# Reading a nanobody against YtxJ, one replacement at a time

Our target is the bacillithiol system redox-active protein YtxJ, from Planctomycetota; the chain shown may be one domain of it. Bacillithiol is a small thiol that some bacteria use in redox chemistry.

Target sequence: MKHLQSLSDLDRALADPKGTVVLYKHSTQCGICDGAIDQIEQFLKDHPASAEFYYLDLLAHRDVSNEIAQRLGVKHESPQAIVLEGGKVAAVLNHRAIRVPALEKALHV

The patch that concerns us combines strand residues Met1, Lys2, His3, His26, Tyr55 and Asp57 with a helical face running from Asp34 through Ile37, Asp38, Glu41, Gln42 and Leu44 to Lys45. Loop residues Gln5, Ser27, Thr28 and His61 complete it. It offers greasy surface, acids and a few bases.

The binder is a nanobody, numbered sequentially along the chain shown, not by an antibody scheme.

Starting sequence: EVQLVESGGGVVQPGGSLRLSCVASRITSPFKFMAWYRQTPGNQRDWLATIFKNTPPQYADSVKGRFTVSRDNAKNTVYLQMNSLRPEDTALYYCRDFFRDYWGQGTLVTVSS

Backbone model:
Amino acid sequence: MKHLQSLSDLDRALADPKGTVVLYKHSTQCGICDGAIDQIEQFLKDHPASAEFYYLDLLAHRDVSNEIAQRLGVKHESPQAIVLEGGKVAAVLNHRAIRVPALEKALHV
Amino acid sequence: EVQLVESGGGVVQPGGSLRLSCVASRITSPFKFMAWYRQTPGNQRDWLATIFKNTPPQYADSVKGRFTVSRDNAKNTVYLQMNSLRPEDTALYYCRDFFRDYWGQGTLVTVSS
């Protein structure tokens, strides 16, 4: 997974209109986030080339989190995985919905 | 509670190498997502590298090709191998538990002739 630390990183992540991208918001103060990143890591082991995954340390980079919500029109949640296909939101997985089967469905694998 | 202890810092000449260690105590395998940071006086901590459970580690552009992160699960230890050190790598180096926002006290690395 690639680290989003700045608005420049977000611009680069969104610049590929042909690719499939997943933006994952992670909170270090969120117990559900432990389970969510474990599911994402298992998914990537099973499907290593399915999409470009980016993670955001939400509490360290609230400006990036706010910009994601504003640009994509997606209500902020934590943890949250936003699936983009061709630059458009294709799926949003919140909280305990971030699981391998749900990621497989959202990414058509 | 997690206790993180960094070690392996010291004084080294430019072009030299050091290996830092981060030992985690009171934690078992669920806390496998560790990161390295460094801090110079008057600045915020800069992210350097993250080691993941199942996917390849990620590095900041400033250290790619020079630093390598690794793990020894039997020892609950994460390592930072630092090669081709430069004076600008002089900093206090921290490891971080990604899930519970725990930090160690840091280990000082000084790169000078």
């Amino acid at each position: 997974m690639k680290h989003l630390q700045s608005l420049s990183d977000l611009d680069r992540a969104l610049a590929d209109p042909k690719g499939t991208v997943v933006l994952y918001k992670h909170s270090t103060q969120c117990g559900i986030c432990d389970g969510a990143i474990d599911q994402i890591e298992q998914f990537l082991k099973d499907h290593p080339a399915s999409a470009e995954f980016y993670y955001l340390d939400l509490l360290a980079h609230r400006d990036v989190s706010n910009e994601i919500a504003q640009r994509l029109g997606v209500k902020h949640e934590s943890p949250q995985a936003i699936v983009l296909e061709g630059g458009k939101v294709a799926a949003v997985l919140n909280h305990r919905a971030i699981r391998v089967p749900a990621l497989e469905k959202a990414l058509h694998v | 509670e997690v206790q993180l202890v960094e070690s392996g810092g010291g004084v080294v000449q430019p072009g030299g190498s050091l290996r830092l260690s981060c030992v985690a105590s009171r934690i078992t395998s669920p806390f496998k997502f560790m990161a390295w940071y460094r801090q110079t006086p008057g600045n915020q901590r800069d992210w350097l590298a993250t080691i993941f459970k199942n996917t390849p580690p990620q590095y900041a552009d400033s250290v790619k090709g020079r630093f390598t992160v690794s793990r020894d699960n039997a020892k609950n230890t994460v390592y930072l191998q630092m090669n081709s050190l430069r004076p600008e790598d002089t900093a206090l180096y921290y490891c971080r538990d990604f899930f519970r926002d725990y930090w160690g006290q840091g280990t000082l690395v000084t790169v000078s002739s």

Every structure and every outcome here is computed by a model; nothing has been measured at the bench.

## p.Arg96Gly

The first candidate makes one replacement in CDR3, the third binding loop: p.Arg96Gly. It is expected to hurt, so the parent sequence stays as it is. Neither version gives a pose we can trust, so there are no contacts to explain the drop. What we can say is that glycine removes a long, positively charged side chain.

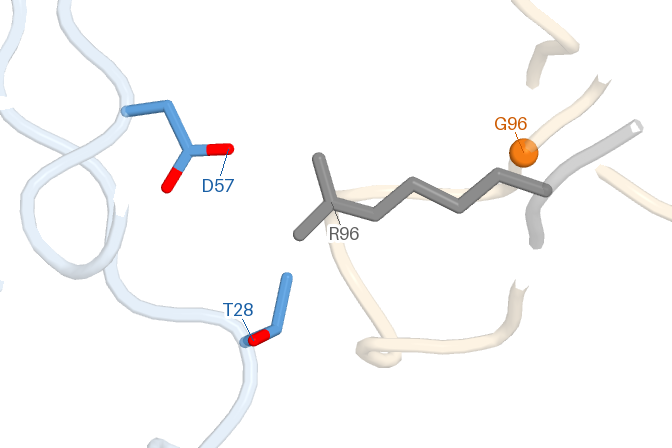
Close-up of p.Arg96Gly, with the old side chain gray, the new one orange, and target residues Thr28 and Asp57 blue. The close-ups each come from a single predicted structure, whose polar contacts are dashed; the text counts only contacts that most of the models share.

## p.Phe52Tyr with p.Pro56Leu

Two replacements now, both in CDR2: p.Phe52Tyr and p.Pro56Leu. Together they are expected to hurt, and the parent sequence is kept. Again the model settles on no reliable placement, before or after. The contacts are silent, and we cannot tell which replacement matters.

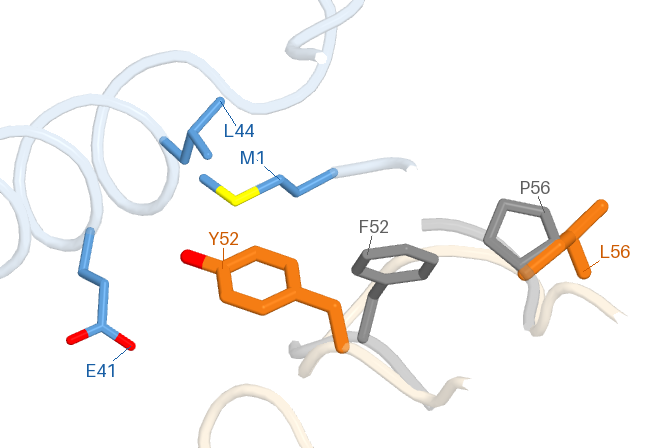
Close-up of p.Phe52Tyr and p.Pro56Leu, the old binder laid onto the new pose, with target residues Met1, Glu41 and Leu44.

## p.Phe52Tyr with p.Lys53Arg

Here p.Phe52Tyr returns, this time beside its CDR2 neighbor p.Lys53Arg. This pair is expected to help, and it becomes the new parent sequence. A credible pose now appears. The binder's Tyr52 packs against the target's Met1 and Glu41 and hydrogen-bonds to Glu41, while Arg53 forms a salt bridge with the same acid. Positive charge facing negative charge is a plausible part of the gain, but the pair arrives together, so neither member earns the credit alone.

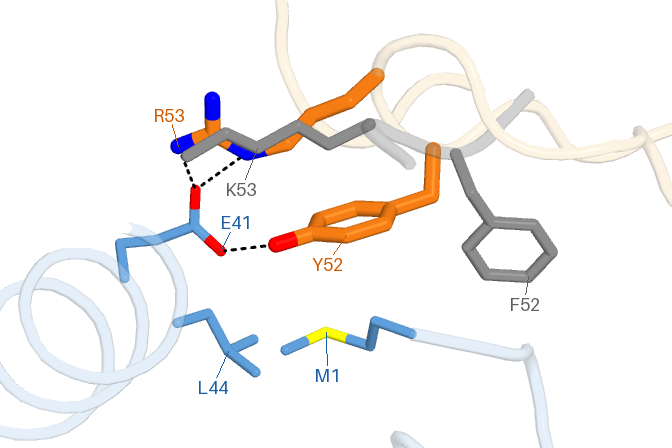
Close-up of p.Phe52Tyr and p.Lys53Arg, the old binder laid onto the new pose, with target residues Met1, Glu41 and Leu44.

## p.Phe33Leu

This candidate makes a single replacement in CDR1: p.Phe33Leu. It is expected to hurt badly, and the parent sequence stands. In the parent, Phe33 lies against the target's Met1, His3 and Tyr55. With leucine, the confident pose disappears. Leucine is still greasy but lacks the aromatic ring, and that loss probably matters among these neighbors.

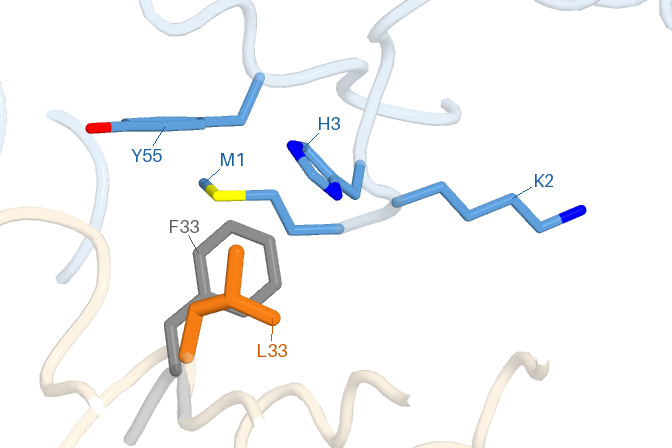
Close-up of p.Phe33Leu, the variant laid onto the earlier design's pose, with target residues Met1, Lys2, His3 and Tyr55.

## p.Asn54Arg with p.Phe98Glu

One replacement falls in CDR2, p.Asn54Arg, and one in CDR3, p.Phe98Glu. The pair is expected to hurt severely, so neither is carried forward. Asn54 has no lasting contact to lose. Phe98 has more at stake: it packs on the target's His3 and Tyr55, and its backbone hydrogen-bonds to Tyr55. The new pose is unreliable, so the contacts cannot divide the blame.

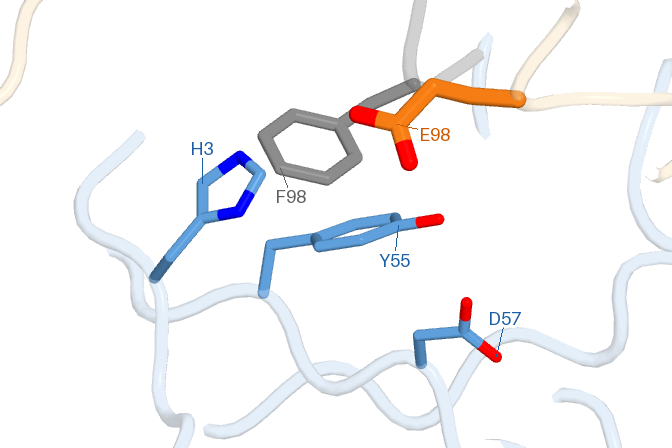
Close-up of p.Phe98Glu, with target residues His3, Tyr55 and Asp57.

## p.Tyr52Gly with p.Phe99Ile and p.Asp101Gly

Three replacements arrive at once: p.Tyr52Gly in CDR2, then p.Phe99Ile and p.Asp101Gly in CDR3. The set is expected to help, and all three enter the parent sequence. The binder shifts on the target. Tyr52's packing and hydrogen bond at Glu41 are gone, with Gly52 only grazing that acid. Ile99 now packs on His26 and Ile37, and its backbone hydrogen-bonds to His26. Asp101 had packed on Thr28; Gly101 has only a marginal contact there. Elsewhere, the binder's Lys32 gains a salt bridge with Asp38, and Phe33 trades His3 and Tyr55 for Ile37 and Glu41. The new charge pair may contribute, but the three replacements cannot be separated.

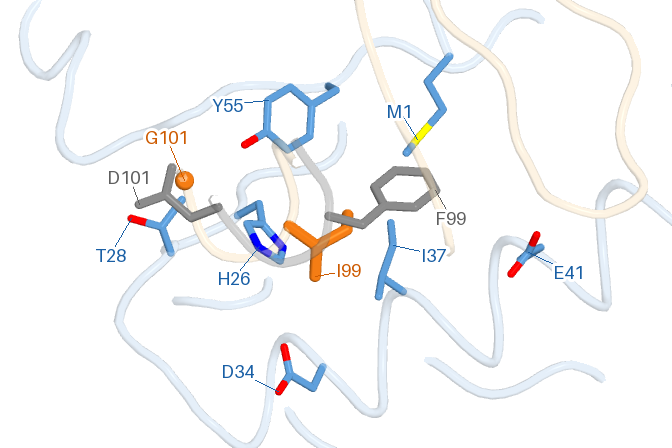
Close-up of p.Phe99Ile and p.Asp101Gly, with target residues including Met1, His26, Thr28, Asp34, Ile37, Glu41 and Tyr55.

## p.Thr50Phe with p.Tyr59Gln

Next come p.Thr50Phe and p.Tyr59Gln, both in CDR2. Together they are expected to hurt badly, and the parent sequence is unchanged. Thr50 had hydrogen-bonded to the backbone of the target's Met1 and to His3; Phe50 merely packs on Met1. Tyr59's faint touch on Lys2 vanishes. The binder's Tyr37 also loses its hydrogen bond to His3. Phenylalanine's side chain cannot hydrogen-bond as threonine's does, which probably contributes, though Gln59 may share the blame.

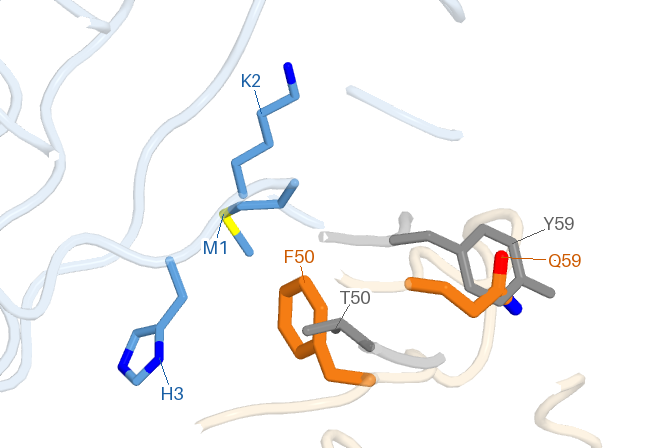
Close-up of p.Thr50Phe and p.Tyr59Gln, with target residues Met1, Lys2 and His3.

## p.Gly52Ser with p.Gln58Leu and p.Tyr59Arg

This candidate changes CDR2 in three places: p.Gly52Ser, p.Gln58Leu and p.Tyr59Arg. It is expected to hurt greatly, and none of the three is kept. Before the change, Gln58 packs on the target's Met1, while Gly52 and Tyr59 make only slight contact with Glu41 and Lys2. Afterward no dependable pose remains. Arg59 would bring positive charge toward Lys2, a possible source of repulsion, but the set cannot be untangled.

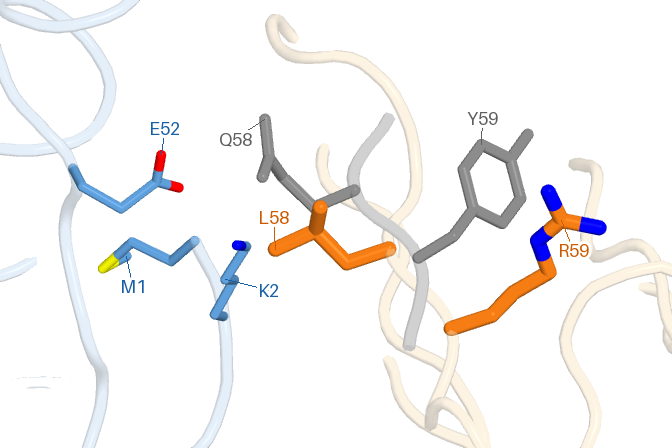
Close-up of p.Gln58Leu and p.Tyr59Arg, with target residues Met1, Lys2 and Glu52.

## p.Phe98Glu

We meet p.Phe98Glu in CDR3 again, now alone and on a different parent sequence. It is expected to help, and it is carried forward. Phe98 had packed on the target's Met1, His3 and Tyr55. Glu98 keeps the Tyr55 packing and the backbone hydrogen bond to Tyr55, and adds a side-chain hydrogen bond to His3 and a backbone one to His26. A polar, acidic side chain plausibly suits His3 in this pose. The earlier failure came with Arg54 and another binding arrangement, so the surroundings seem to matter.

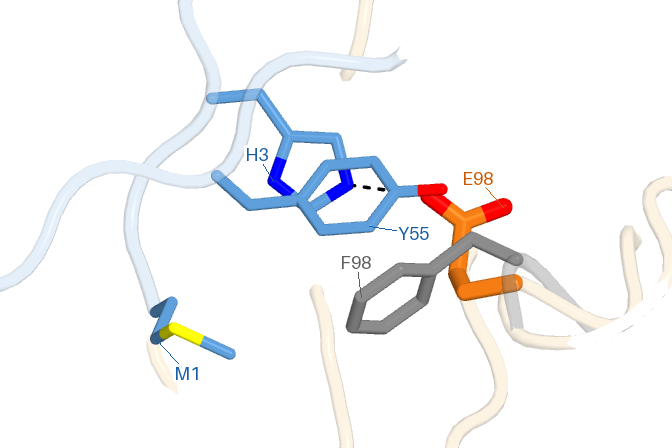
Close-up of p.Phe98Glu, with target residues Met1, His3 and Tyr55.

## p.Arg53Asp with p.Gly101Asn

One replacement is in CDR2, p.Arg53Asp, and the other in CDR3, p.Gly101Asn. The pair is expected to hurt badly, so the parent sequence remains. Arg53's backbone had hydrogen-bonded to the target's Glu41; Asp53 hardly meets that residue. Asn101 does gain packing on Thr28, but Glu98 loses its backbone hydrogen bond to His26. Placing an acid near Glu41 invites repulsion, a likely contributor, with the share owed to Asn101 unknown.

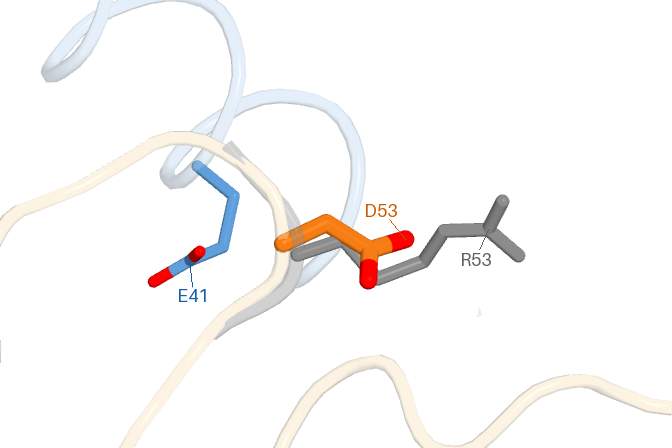
Close-up of p.Arg53Asp, with target residue Glu41.

## p.Phe33Trp with p.Gly52Ile and p.Arg100Ser

All three binding loops change here: p.Phe33Trp in CDR1, p.Gly52Ile in CDR2 and p.Arg100Ser in CDR3. The combination is expected to hurt severely, and it is dropped. Phe33 had packed on the target's Met1, Ile37 and Tyr55, and Arg100 had held a salt bridge with Asp34. Gly52 had only brushed Glu41. The confident pose is lost. Serine cannot supply arginine's charge, which may be part of the story, but the other two changes are just as much suspects.

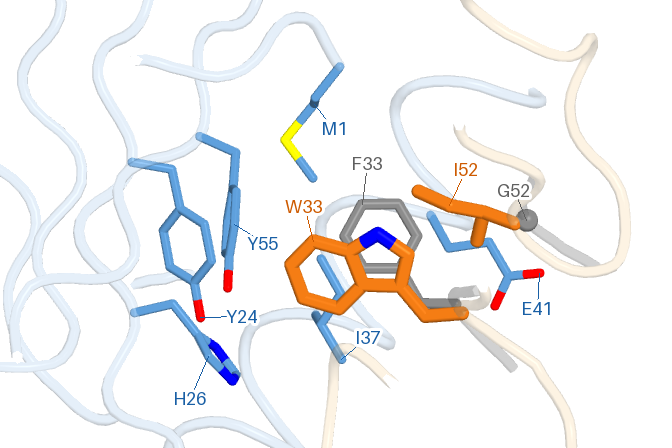
Close-up of p.Phe33Trp and p.Gly52Ile, with target residues including Met1, Tyr24, His26, Ile37, Glu41 and Tyr55.

## p.Ala35Ile with p.Gly52Arg

We now pair p.Ala35Ile in CDR1 with p.Gly52Arg in CDR2. This candidate is expected to hurt badly, leaving the parent sequence in place. Ala35 and Gly52 make only light contact, with the target's His3 and Glu41 respectively, yet the reliable pose is gone. Both new side chains are much larger, so crowding is a reasonable guess. Arginine's attraction to Glu41, if any, does not rescue the pair.

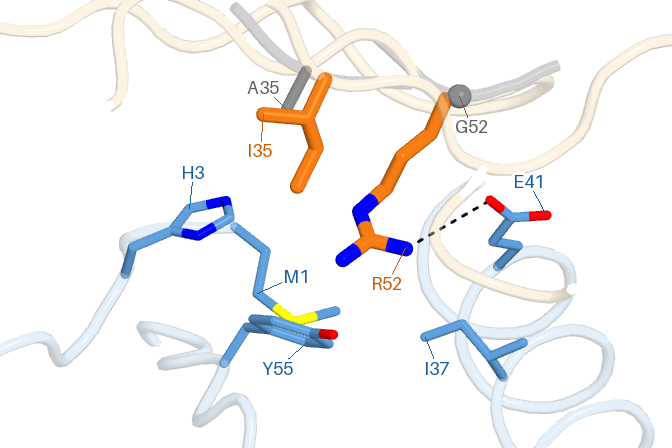
Close-up of p.Gly52Arg and p.Ala35Ile, with target residues Met1, His3, Ile37, Glu41 and Tyr55.

## p.Tyr59Trp with p.Arg96Met

This time CDR2 takes p.Tyr59Trp and CDR3 takes p.Arg96Met. Together they are expected to hurt greatly, and neither is adopted. The parent's Arg96 forms a salt bridge with the target's Asp57, whereas Tyr59 scarcely meets Lys2. No trustworthy pose survives. Methionine is uncharged and cannot keep the salt bridge, a probable factor, though Trp59 is not cleared.

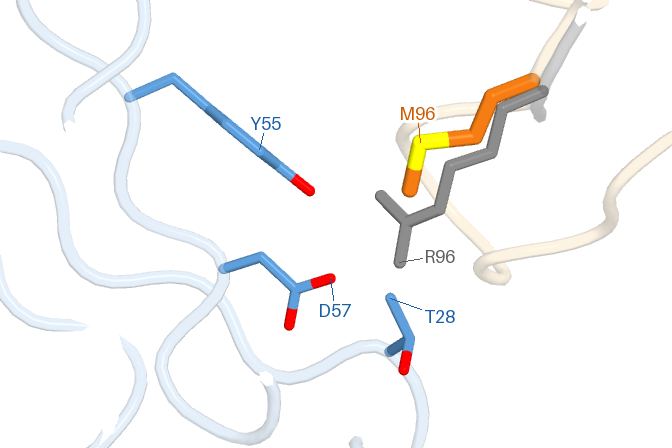
Close-up of p.Arg96Met, with target residues Thr28, Tyr55 and Asp57.

## p.Asn54Arg with p.Gln58Ser

Back in CDR2, p.Asn54Arg reappears, now with p.Gln58Ser. The pair is expected to help, and both replacements join the parent sequence. Asn54 had packed on the target's Lys45 alone; Arg54 spans Glu41, Gln42 and Lys45 and hydrogen-bonds to Gln42. Ser58 retains the Met1 packing, adds Lys2, and hydrogen-bonds to Met1's backbone. Thr50 also gains a hydrogen bond to His3. Arginine's greater length plausibly explains its wider reach, but the benefit belongs to the pair.

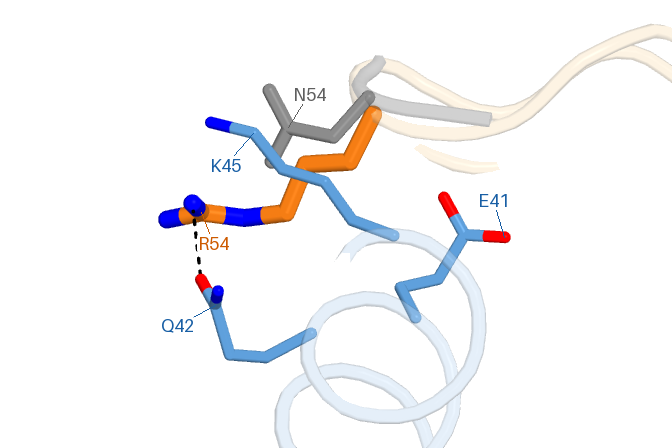
Close-up of p.Asn54Arg, with target residues Glu41, Gln42 and Lys45.

## p.Gly52Tyr with p.Ser58Trp and p.Ile99Gly

Two CDR2 replacements, p.Gly52Tyr and p.Ser58Trp, join p.Ile99Gly in CDR3. The trio is expected to hurt severely, so the parent sequence holds. Tyr52 actually gains contacts with the target's Met1 and Glu41. Against that, Trp58 gives up the hydrogen bond to Met1's backbone, and Gly99 keeps its backbone bond to His26 but loses the packing on Asp34 and Ile37. Glycine has no side chain to fill that greasy spot, a likely cost, though not one we can isolate.

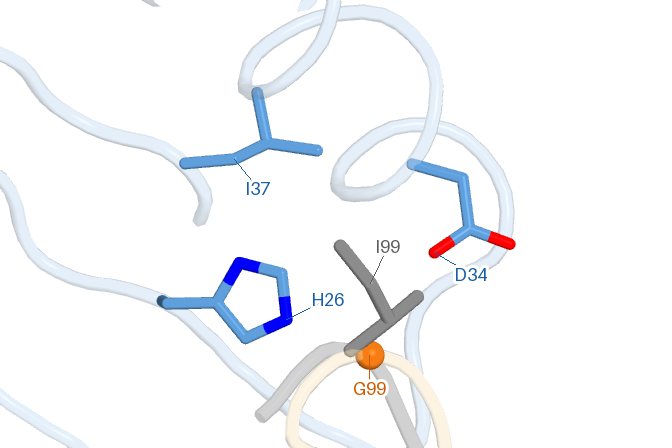
Close-up of p.Ile99Gly, with target residues His26, Asp34 and Ile37.

## p.Ala35Val with p.Ser58Gly

The next candidate joins p.Ala35Val in CDR1 to p.Ser58Gly in CDR2. It is expected to hurt badly, and the parent sequence is retained. Val35 meets the target's His3 as lightly as alanine did. Gly58, however, loses every steady contact with Met1 and Lys2, and Thr50 lets go of His3. Glycine lacks serine's hydroxyl, which probably matters, but Val35 remains a possible accomplice.

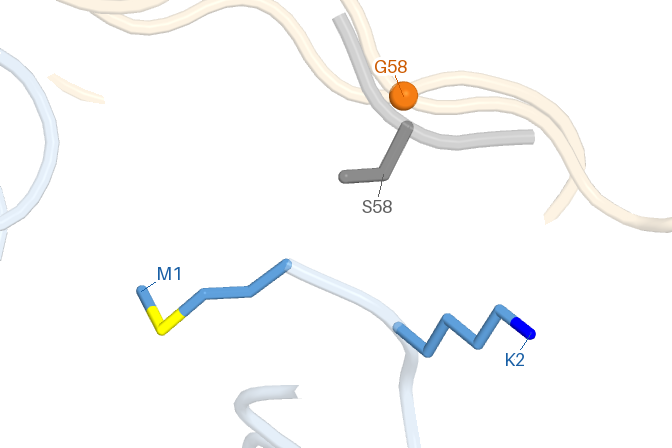
Close-up of p.Ser58Gly, with target residues Met1 and Lys2.

## p.Gly52Asp with p.Ser58Gln

Both replacements are in CDR2: p.Gly52Asp and p.Ser58Gln. The pair is expected to hurt, though less drastically than the previous one, and it is not carried forward. Asp52 packs on the target's Glu41, setting two negative charges close together. Gln58 still packs on Met1 but gives up the hydrogen bond to its backbone and the contact with Lys2. Hydrogen bonds from Arg53 and Thr55 to Glu41 also disappear. Like-charge repulsion is a sensible partial explanation.

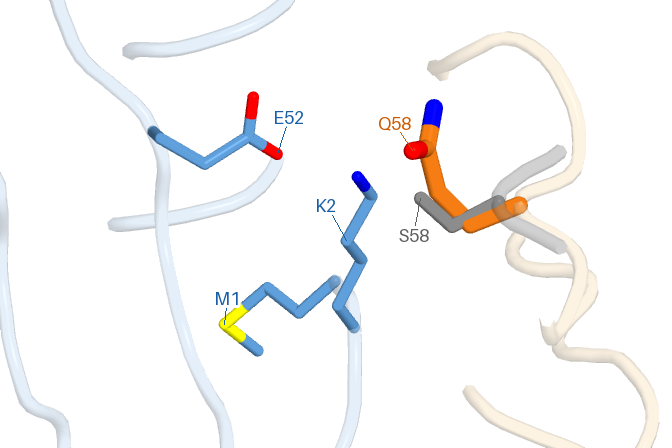
Close-up of p.Ser58Gln, with target residues Met1, Lys2 and Glu52.

## p.Thr50Ser

A single CDR2 replacement, p.Thr50Ser, comes next. It is expected neither to help nor to hurt noticeably, so the parent sequence stays. Thr50 hydrogen-bonds to the target's His3 and packs on it; Ser50 instead hydrogen-bonds to Met1's backbone, while Phe33 gains packing on His3. Both side chains are small and carry a hydroxyl, which may be why the exchange is nearly neutral.

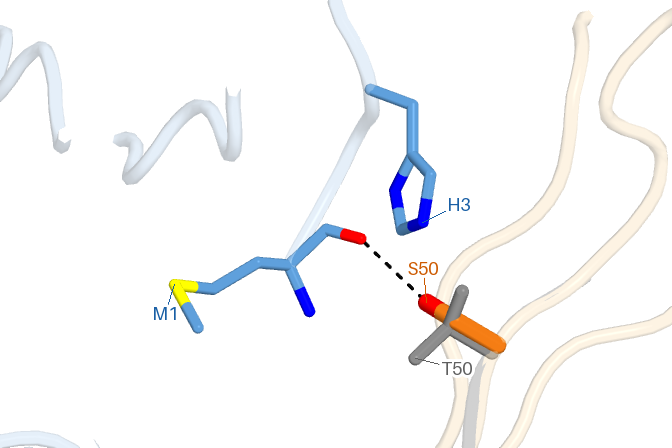
Close-up of p.Thr50Ser, with target residues Met1 and His3.

## The final design

That was the last candidate. The overall best is the parent sequence as it stood after p.Asn54Arg and p.Gln58Ser. Relative to the start it carries Gly52, Arg53, Arg54, Ser58, Glu98, Ile99 and Gly101, and it is predicted to bind far better.

Final sequence: EVQLVESGGGVVQPGGSLRLSCVASRITSPFKFMAWYRQTPGNQRDWLATIGRRTPPSYADSVKGRFTVSRDNAKNTVYLQMNSLRPEDTALYYCRDEIRGYWGQGTLVTVSS

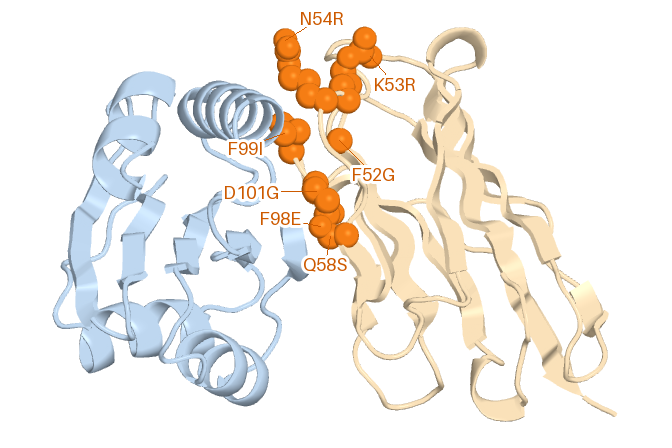
The whole final complex, target pale blue and binder pale orange, with the side chains that differ from the start as orange spheres.

## What this target wants from a binder

The predictions favor an aromatic phenylalanine at binder position 33, against the target's Met1, Ile37 and Tyr55. Leucine alone hurts badly; tryptophan fails only in company, so its verdict is less certain.

Around this greasy center, they favor positive charge facing the target's acids: Lys32 to Asp38, Arg96 to Asp57, Arg100 to Asp34. Candidates that remove either arginine do worse, though only p.Arg96Gly was tried alone, and without a reliable pose. Lys32 was never varied. Near Glu41, an acid at position 52 or 53 looks unwise, although each came with a partner.

Along the first strand, small hydroxyl side chains look best. Threonine and serine are about equal at position 50, while phenylalanine fails in company. At 58, serine sits in the best design, and leucine, tryptophan, glycine and glutamine all appear in losing combinations. Glu98 suits His3 in the later pose, but the same residue failed earlier beside Arg54. Arg54 itself pays off only in the later setting, where it reaches Gln42.

Ile99 offers modest greasy packing on Ile37, and glycine there loses it. Finally, the predictions favor leaving tight spots alone: Gly52, Ala35 and Tyr59 touch the target only lightly, yet every candidate that alters them in the later pose does worse. Since those changes always came in combinations, treat this as a caution, not a rule.